A methionine sits in a loop of the target, a MoaF-like domain-containing protein from Pseudonocardiaceae, with acidic residues and nonpolar strand side chains nearby. The binder facing this site is a nanobody. Nothing here has been tested at the bench: structures and outcomes alike come from computation.

Target: MAAQLVGKTFAADLGPLQVRCTYESATRMTFVVTSGAGMTADGHTETVDVEIVEIRPQVYLVSWQEADGATVVHVEDLAASTLQSIVTLDGRLHRLTGTIKEI

Starting nanobody: EVQLVESGGGLVQPGGSLRLSCAASGRTSSLKTAGWYRQAPGKGRELVAGISADGSGTGYADSVKGRFTISRDNAKNTLYLQMNSLRPEDTAVYYCAFARKDRGYFLEELFDYWGQGTLVTVSS

That methionine is the target's Met39. Numbering is sequential along each chain, not by an antibody scheme. Substitutions are always in the nanobody, and the residues they touch are the target's. Each mutant is compared with the parent sequence, the best design so far.

What happens on changing threonine 58 to tyrosine and phenylalanine 106 to serine? Thr58, in CDR2, shares a backbone hydrogen bond with the target's Asp42. Phe106, in CDR3, shares one with Met39 and rests against Gly38 through Ala41. The calculation disfavors the mutant and cannot place it reliably. Losing the ring may uncover the loop, though either substitution could be responsible.

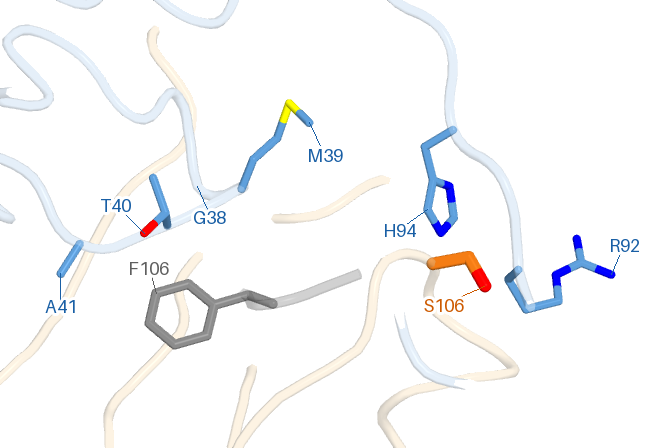
Phenylalanine 106 to serine near Gly38 through Ala41, overlaid on the parent's pose, with the old side chain gray, the new one orange and target residues blue. Here and below, any dashes link polar atoms that lie close in one sampled model; the description keeps to bonds found in a majority of the models.

How does leucine 107 to isoleucine fare, where the CDR3 leucine leans on the target's His94? The modelled interface deteriorates, and the pose becomes uncertain. Since the two residues are isomers, branching nearer the backbone is the likely difficulty.

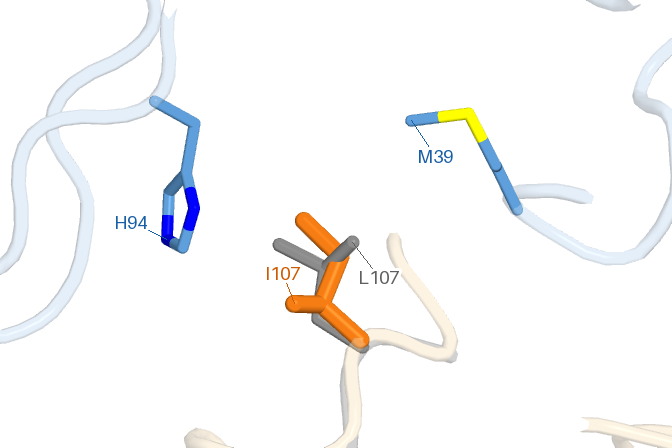
Leucine 107 to isoleucine, with Met39 and His94.

What about phenylalanine 106 to aspartate, replacing the ring that covers the target's Met39 loop? This mutant is disfavored, with no dependable pose. A small charged group is probably a poor replacement for a broad nonpolar surface, especially near an acidic site.

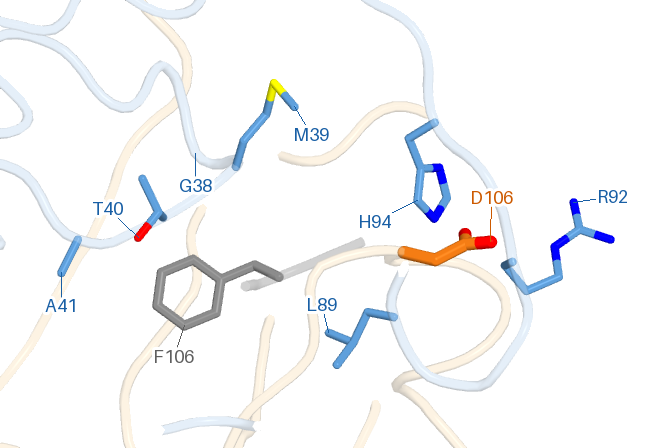
Phenylalanine 106 to aspartate, overlaid on the parent's pose beside Gly38 through Ala41.

What follows from glycine 59 to arginine with phenylalanine 106 to leucine? Gly59, in CDR2, only grazes the loop that Phe106 lies against. The modelled interface deteriorates, and no clear pose emerges. Arginine may crowd the loop, or leucine may cover it less well than a flat ring.

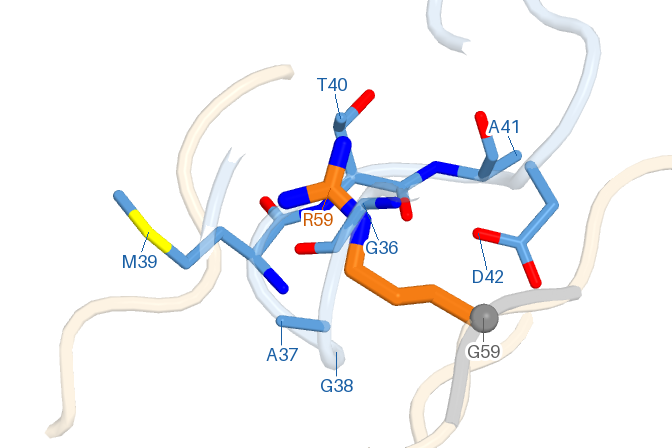
Glycine 59 to arginine, overlaid on the parent's pose near Gly36 through Asp42.

How do glutamate 109 to serine and leucine 110 to proline compare with the parent sequence? In CDR3, Glu109 hydrogen-bonds to the target's His94, and Leu110 contacts Leu89 and Asp90. The calculation disfavors the pair and leaves the binding position unresolved. Serine may fall short of His94, while proline could distort CDR3.

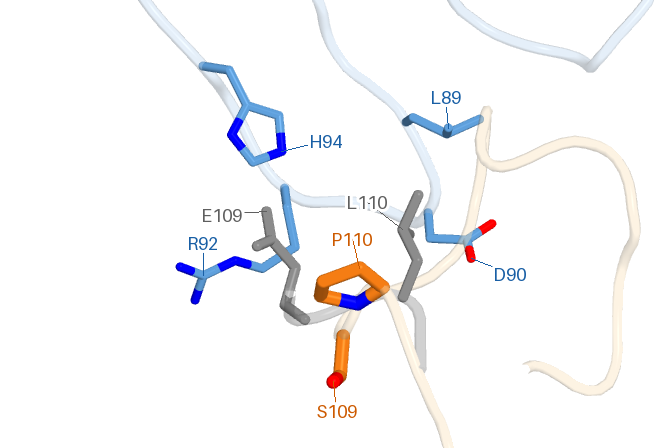
Glutamate 109 to serine and leucine 110 to proline, overlaid on the parent's pose by Leu89, Asp90 and His94.

Does threonine 58 to glycine matter, when the threonine bonds to the target's Asp42 through its backbone? The modelled interface deteriorates, with no trustworthy pose. Glycine retains the bonding atoms, but its flexibility may make them harder to hold in place.

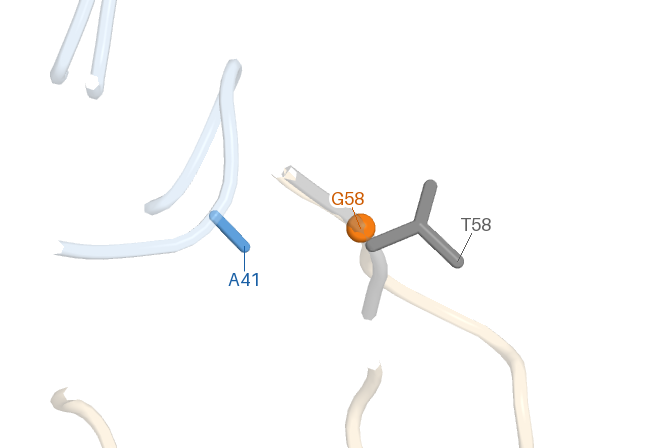
Threonine 58 to glycine, beside Ala41.

What comes of glycine 104 to serine with tyrosine 105 to tryptophan, both in CDR3? The Gly104 backbone bonds to the target's Thr40 and Asp68. Tyr105 hydrogen-bonds to Glu66 and contacts Asp68, Ala70, Val87 and Leu89. The modelled interface improves, and this mutant becomes the parent sequence. Ser104 keeps the backbone bonds and adds contact with His44. Trp105 still bonds to Glu66 and lies against Met39, Val87 and Leu89, while the nanobody's Leu107 also reaches Met39. The indole plausibly fills more nonpolar space while still donating a hydrogen bond, though serine may share the credit.

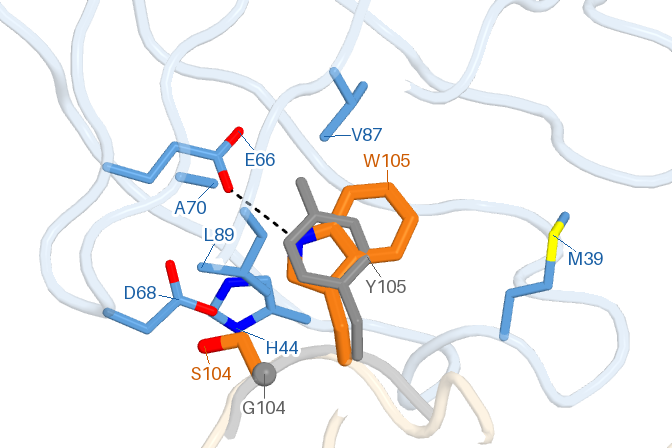
Glycine 104 to serine and tyrosine 105 to tryptophan, among Met39, His44, Glu66, Val87 and Leu89.

What is the effect of threonine 58 to isoleucine with glycine 59 to leucine? Thr58 makes the backbone bond to Asp42, and Gly59 skims Gly38, Thr40 and Ala41. The calculation strongly disfavors the mutant and finds no convincing pose. Both replacements of Gly59 have come with setbacks, suggesting little room there, though neither is tested alone.

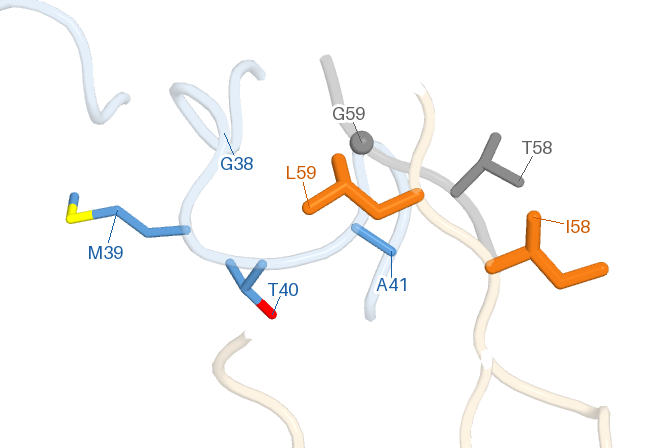
Threonine 58 to isoleucine and glycine 59 to leucine, near Gly38 through Ala41.

And threonine 58 to isoleucine with leucine 110 to serine, changing the residues that touch the target's Asp42 and its Leu89 and Asp90, respectively? The modelled interface improves greatly, and both substitutions enter the parent sequence. Ile58 keeps the backbone bond, whereas Ser110 only brushes Leu89. Trp105 gains a backbone bond to Asp68, Glu108 a salt bridge with Arg92, and Glu109 contact with Leu89. Trp105 leaves Leu89, and Leu107 leaves Met39. Perhaps the smaller residue lets CDR3 resettle while isoleucine, branched like threonine, steadies CDR2. The result also points to Leu59 as the preceding mutant's problem.

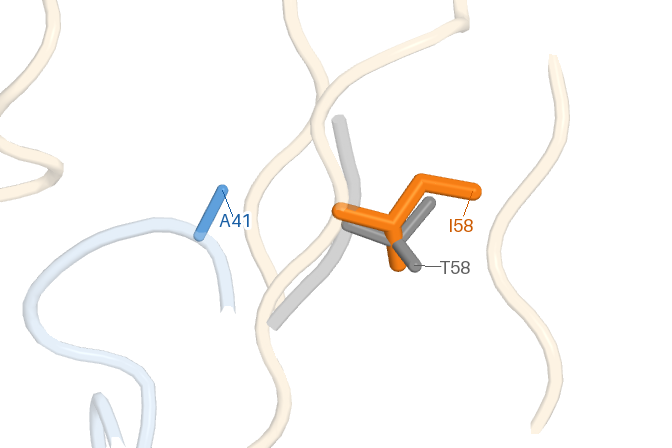
Threonine 58 to isoleucine, beside Ala41.

How do serine 104 to threonine and glutamate 109 to aspartate fare? Ser104 now hydrogen-bonds to His44 besides its backbone bonds. Glu109 touches Leu89 and Asp90, bonds to His94 and forms a salt bridge with Arg92. The modelled interface deteriorates sharply. Thr104 trades the His44 bond for another to Asp68, and Asp109 keeps its His94 bond but loses the salt bridge, Leu89 and Asp90. The bond from Ile58 to Asp42 also goes, so an added methyl or a shortened acid may shift the whole nanobody.

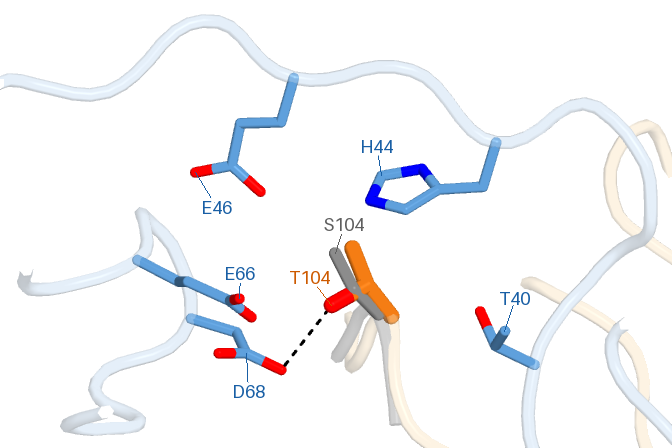
Serine 104 to threonine, with Thr40, His44 and Asp68.

What about leucine 107 to valine with glutamate 108 to serine? Leu107 rests on the target's His94, and Glu108 pairs with Arg92. The mutant is disfavored by the calculation. Val107 still touches His94, but Ser108 finds no lasting partner, Ile58 loses its Asp42 bond, and Phe106 leaves Ala41. The missing charge may matter, as may branching at 107, which valine shares with isoleucine.

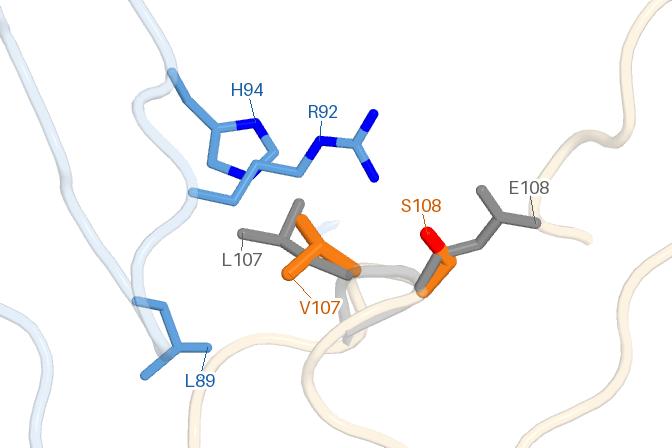
Leucine 107 to valine and glutamate 108 to serine, near Arg92 and His94.

What does tryptophan 105 to phenylalanine do? In this parent sequence, Trp105 contacts the target's Leu17, Met39 and Val87 and bonds to Glu66 and Asp68. The modelled interface deteriorates. Phe105 touches Thr40, Ala70 and Val87 and keeps the backbone bond to Asp68, but loses Leu17, Met39 and Glu66. This single substitution suggests that the indole's size, its hydrogen-bond donor or both are valuable.

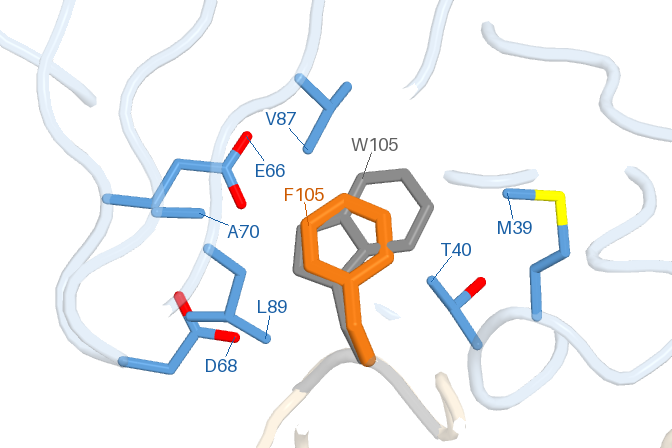
Tryptophan 105 to phenylalanine, among Met39, Thr40, Glu66, Ala70 and Val87.

What results from phenylalanine 106 to leucine with serine 110 to tyrosine? Phe106 covers Met39 through Ala41, while Ser110 hardly reaches Leu89. The calculation heavily disfavors the pair, and the pose is uncertain. Losing the ring at 106 and restoring bulk at 110 are both plausible causes.

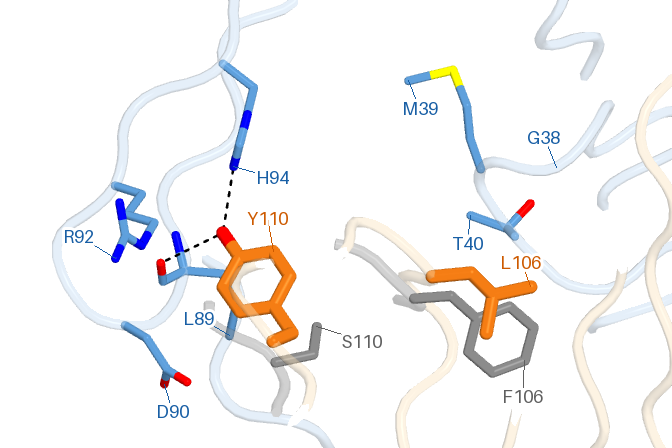
Phenylalanine 106 to leucine and serine 110 to tyrosine, near Met39, Thr40 and Leu89.

Does lysine 101 to arginine make a difference, given that this CDR3 lysine has no stable contact with the target? The calculation favors it, and it joins the parent sequence. Arg101 hydrogen-bonds to the backbone of Asp68, although Glu108 and Glu109 lose their salt bridges with Arg92. The guanidinium group probably reaches a carbonyl that lysine could not hold, and those bridges appear dispensable.

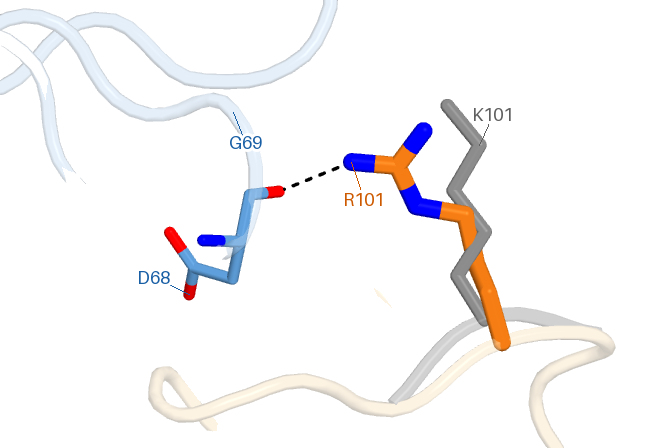
Lysine 101 to arginine, beside Asp68 and Gly69.

What happens with glycine 57 to methionine and glutamate 109 to tyrosine? Gly57, in CDR2, grazes Ala41. Glu109 contacts Leu89, Asp90 and Arg92 and bonds to His94. The modelled interface deteriorates markedly. Met57 reaches Ala41 and His44, and Tyr109 bonds to His94 and the Leu89 backbone. However, Ile58 loses its Asp42 bond, Trp105 leaves Val87, and Phe106 leaves Ala41. Bulk at the edges may pry the central contacts apart.

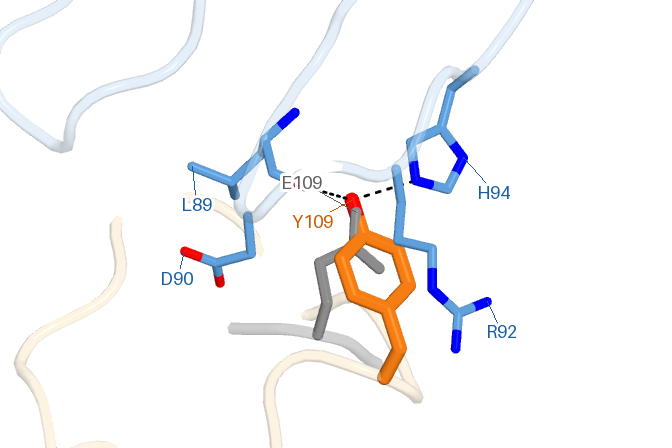
Glutamate 109 to tyrosine, with Leu89, Arg92 and His94.

How do serine 104 to tyrosine and tryptophan 105 to tyrosine compare? Ser104 bonds to Thr40, His44 and Asp68, while Trp105 spans Leu17, Met39 and Val87 and bonds to Glu66 and Asp68. This mutant is strongly disfavored by the calculation. Tyr104 loses the Thr40 and His44 bonds. Tyr105 packs widely and keeps Glu66, but loses Leu17 and the Asp68 bond, and the framework's Lys65 loses its salt bridge to the target's Asp42. A ring at 104 may be too large.

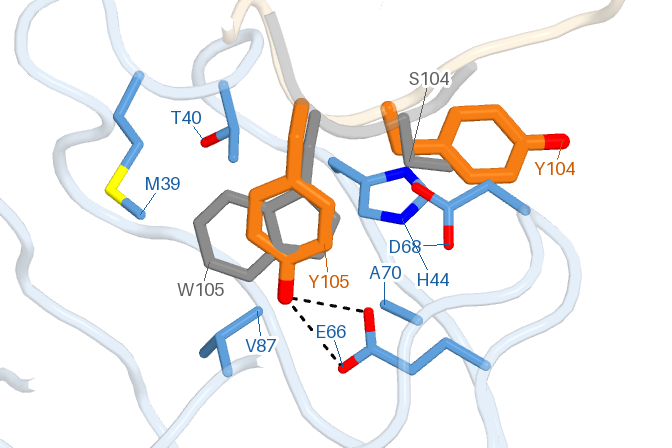
Serine 104 and tryptophan 105 each to tyrosine, among Met39, Thr40, His44, Glu66 and Asp68.

What of serine 104 to tryptophan with phenylalanine 106 to valine, where serine sits against His44 and Asp68 and the ring covers Met39? The modelled interface deteriorates severely, leaving no reliable pose. The pair probably overfills one position and underfills the other.

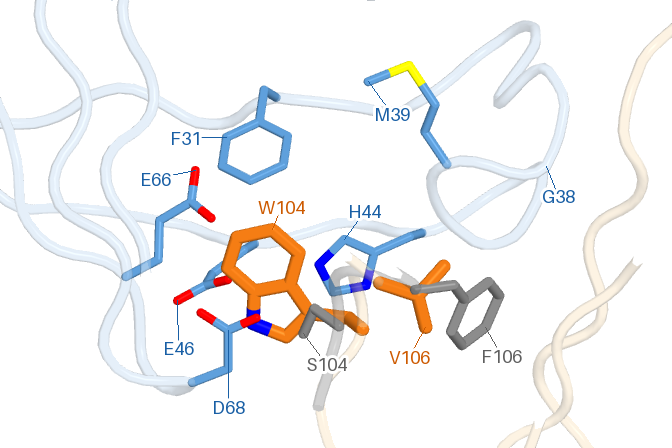
Serine 104 to tryptophan and phenylalanine 106 to valine, overlaid on the parent's pose near Met39, His44 and Asp68.

How do isoleucine 58 to leucine and serine 104 to glycine fare? Ile58 bonds to Asp42, and Ser104 to Thr40, His44 and Asp68. The calculation disfavors the mutant. The backbone bonds survive and the salt bridges to Arg92 return, but Gly104 no longer touches His44. That loss may explain the result, as may leucine's different branching.

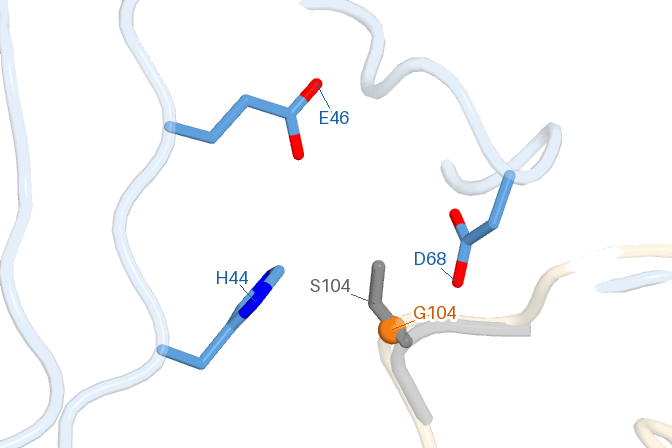
Serine 104 to glycine, with His44, Glu46 and Asp68.

What follows from arginine 101 to aspartate with arginine 103 to histidine? Both CDR3 arginines bond to the target's Asp68 backbone, and Arg103 forms a salt bridge with Asp90. The modelled interface deteriorates greatly. Asp101 holds no contact and His103 just brushes Asp68, and restored bridges to Arg92 do not compensate. Removing two positive charges and adding a negative one likely suits this acidic patch poorly.

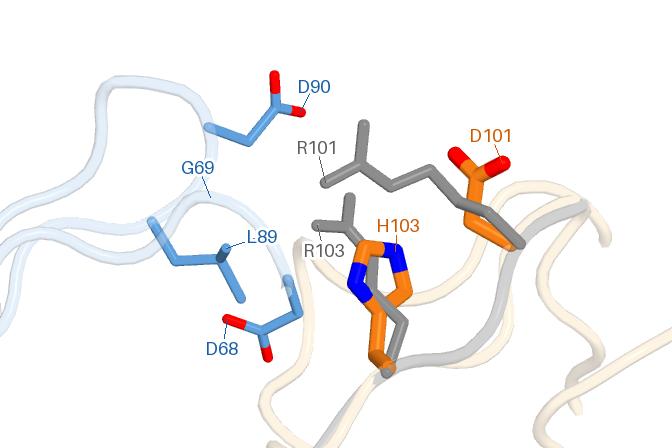
Arginine 101 to aspartate and arginine 103 to histidine, near Asp68 and Asp90.

The best design overall carries threonine 58 to isoleucine, lysine 101 to arginine, glycine 104 to serine, tyrosine 105 to tryptophan and leucine 110 to serine. The calculation strongly favors it over the start and models its interface with confidence.

Final nanobody: EVQLVESGGGLVQPGGSLRLSCAASGRTSSLKTAGWYRQAPGKGRELVAGISADGSGIGYADSVKGRFTISRDNAKNTLYLQMNSLRPEDTAVYYCAFARRDRSWFLEESFDYWGQGTLVTVSS

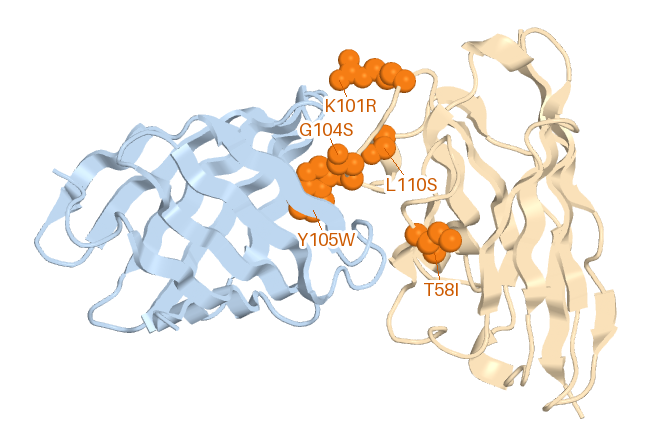
The final complex, with the target pale blue, the nanobody pale orange and the changed side chains as orange spheres.

For this target, the predictions favor a CDR3 with arginines at 101 and 103 facing Asp68 and Asp90, a small serine at 104 beside His44, tryptophan at 105 reaching Met39 and Glu66, and phenylalanine at 106 over the Met39 loop. They favor leucine at 107 and glutamate at 109 against His94, with serine at 110. Outside CDR3, the nanobody's Ile58 and Lys65 hold the target's Asp42, while its Leu47 and Tyr60 meet Gly38. The predictions discourage losing the ring at 106 or the arginines, branching near the backbone at 107, and adding bulk at 57, 59, 104 or 110, although many of these lessons rest on paired substitutions.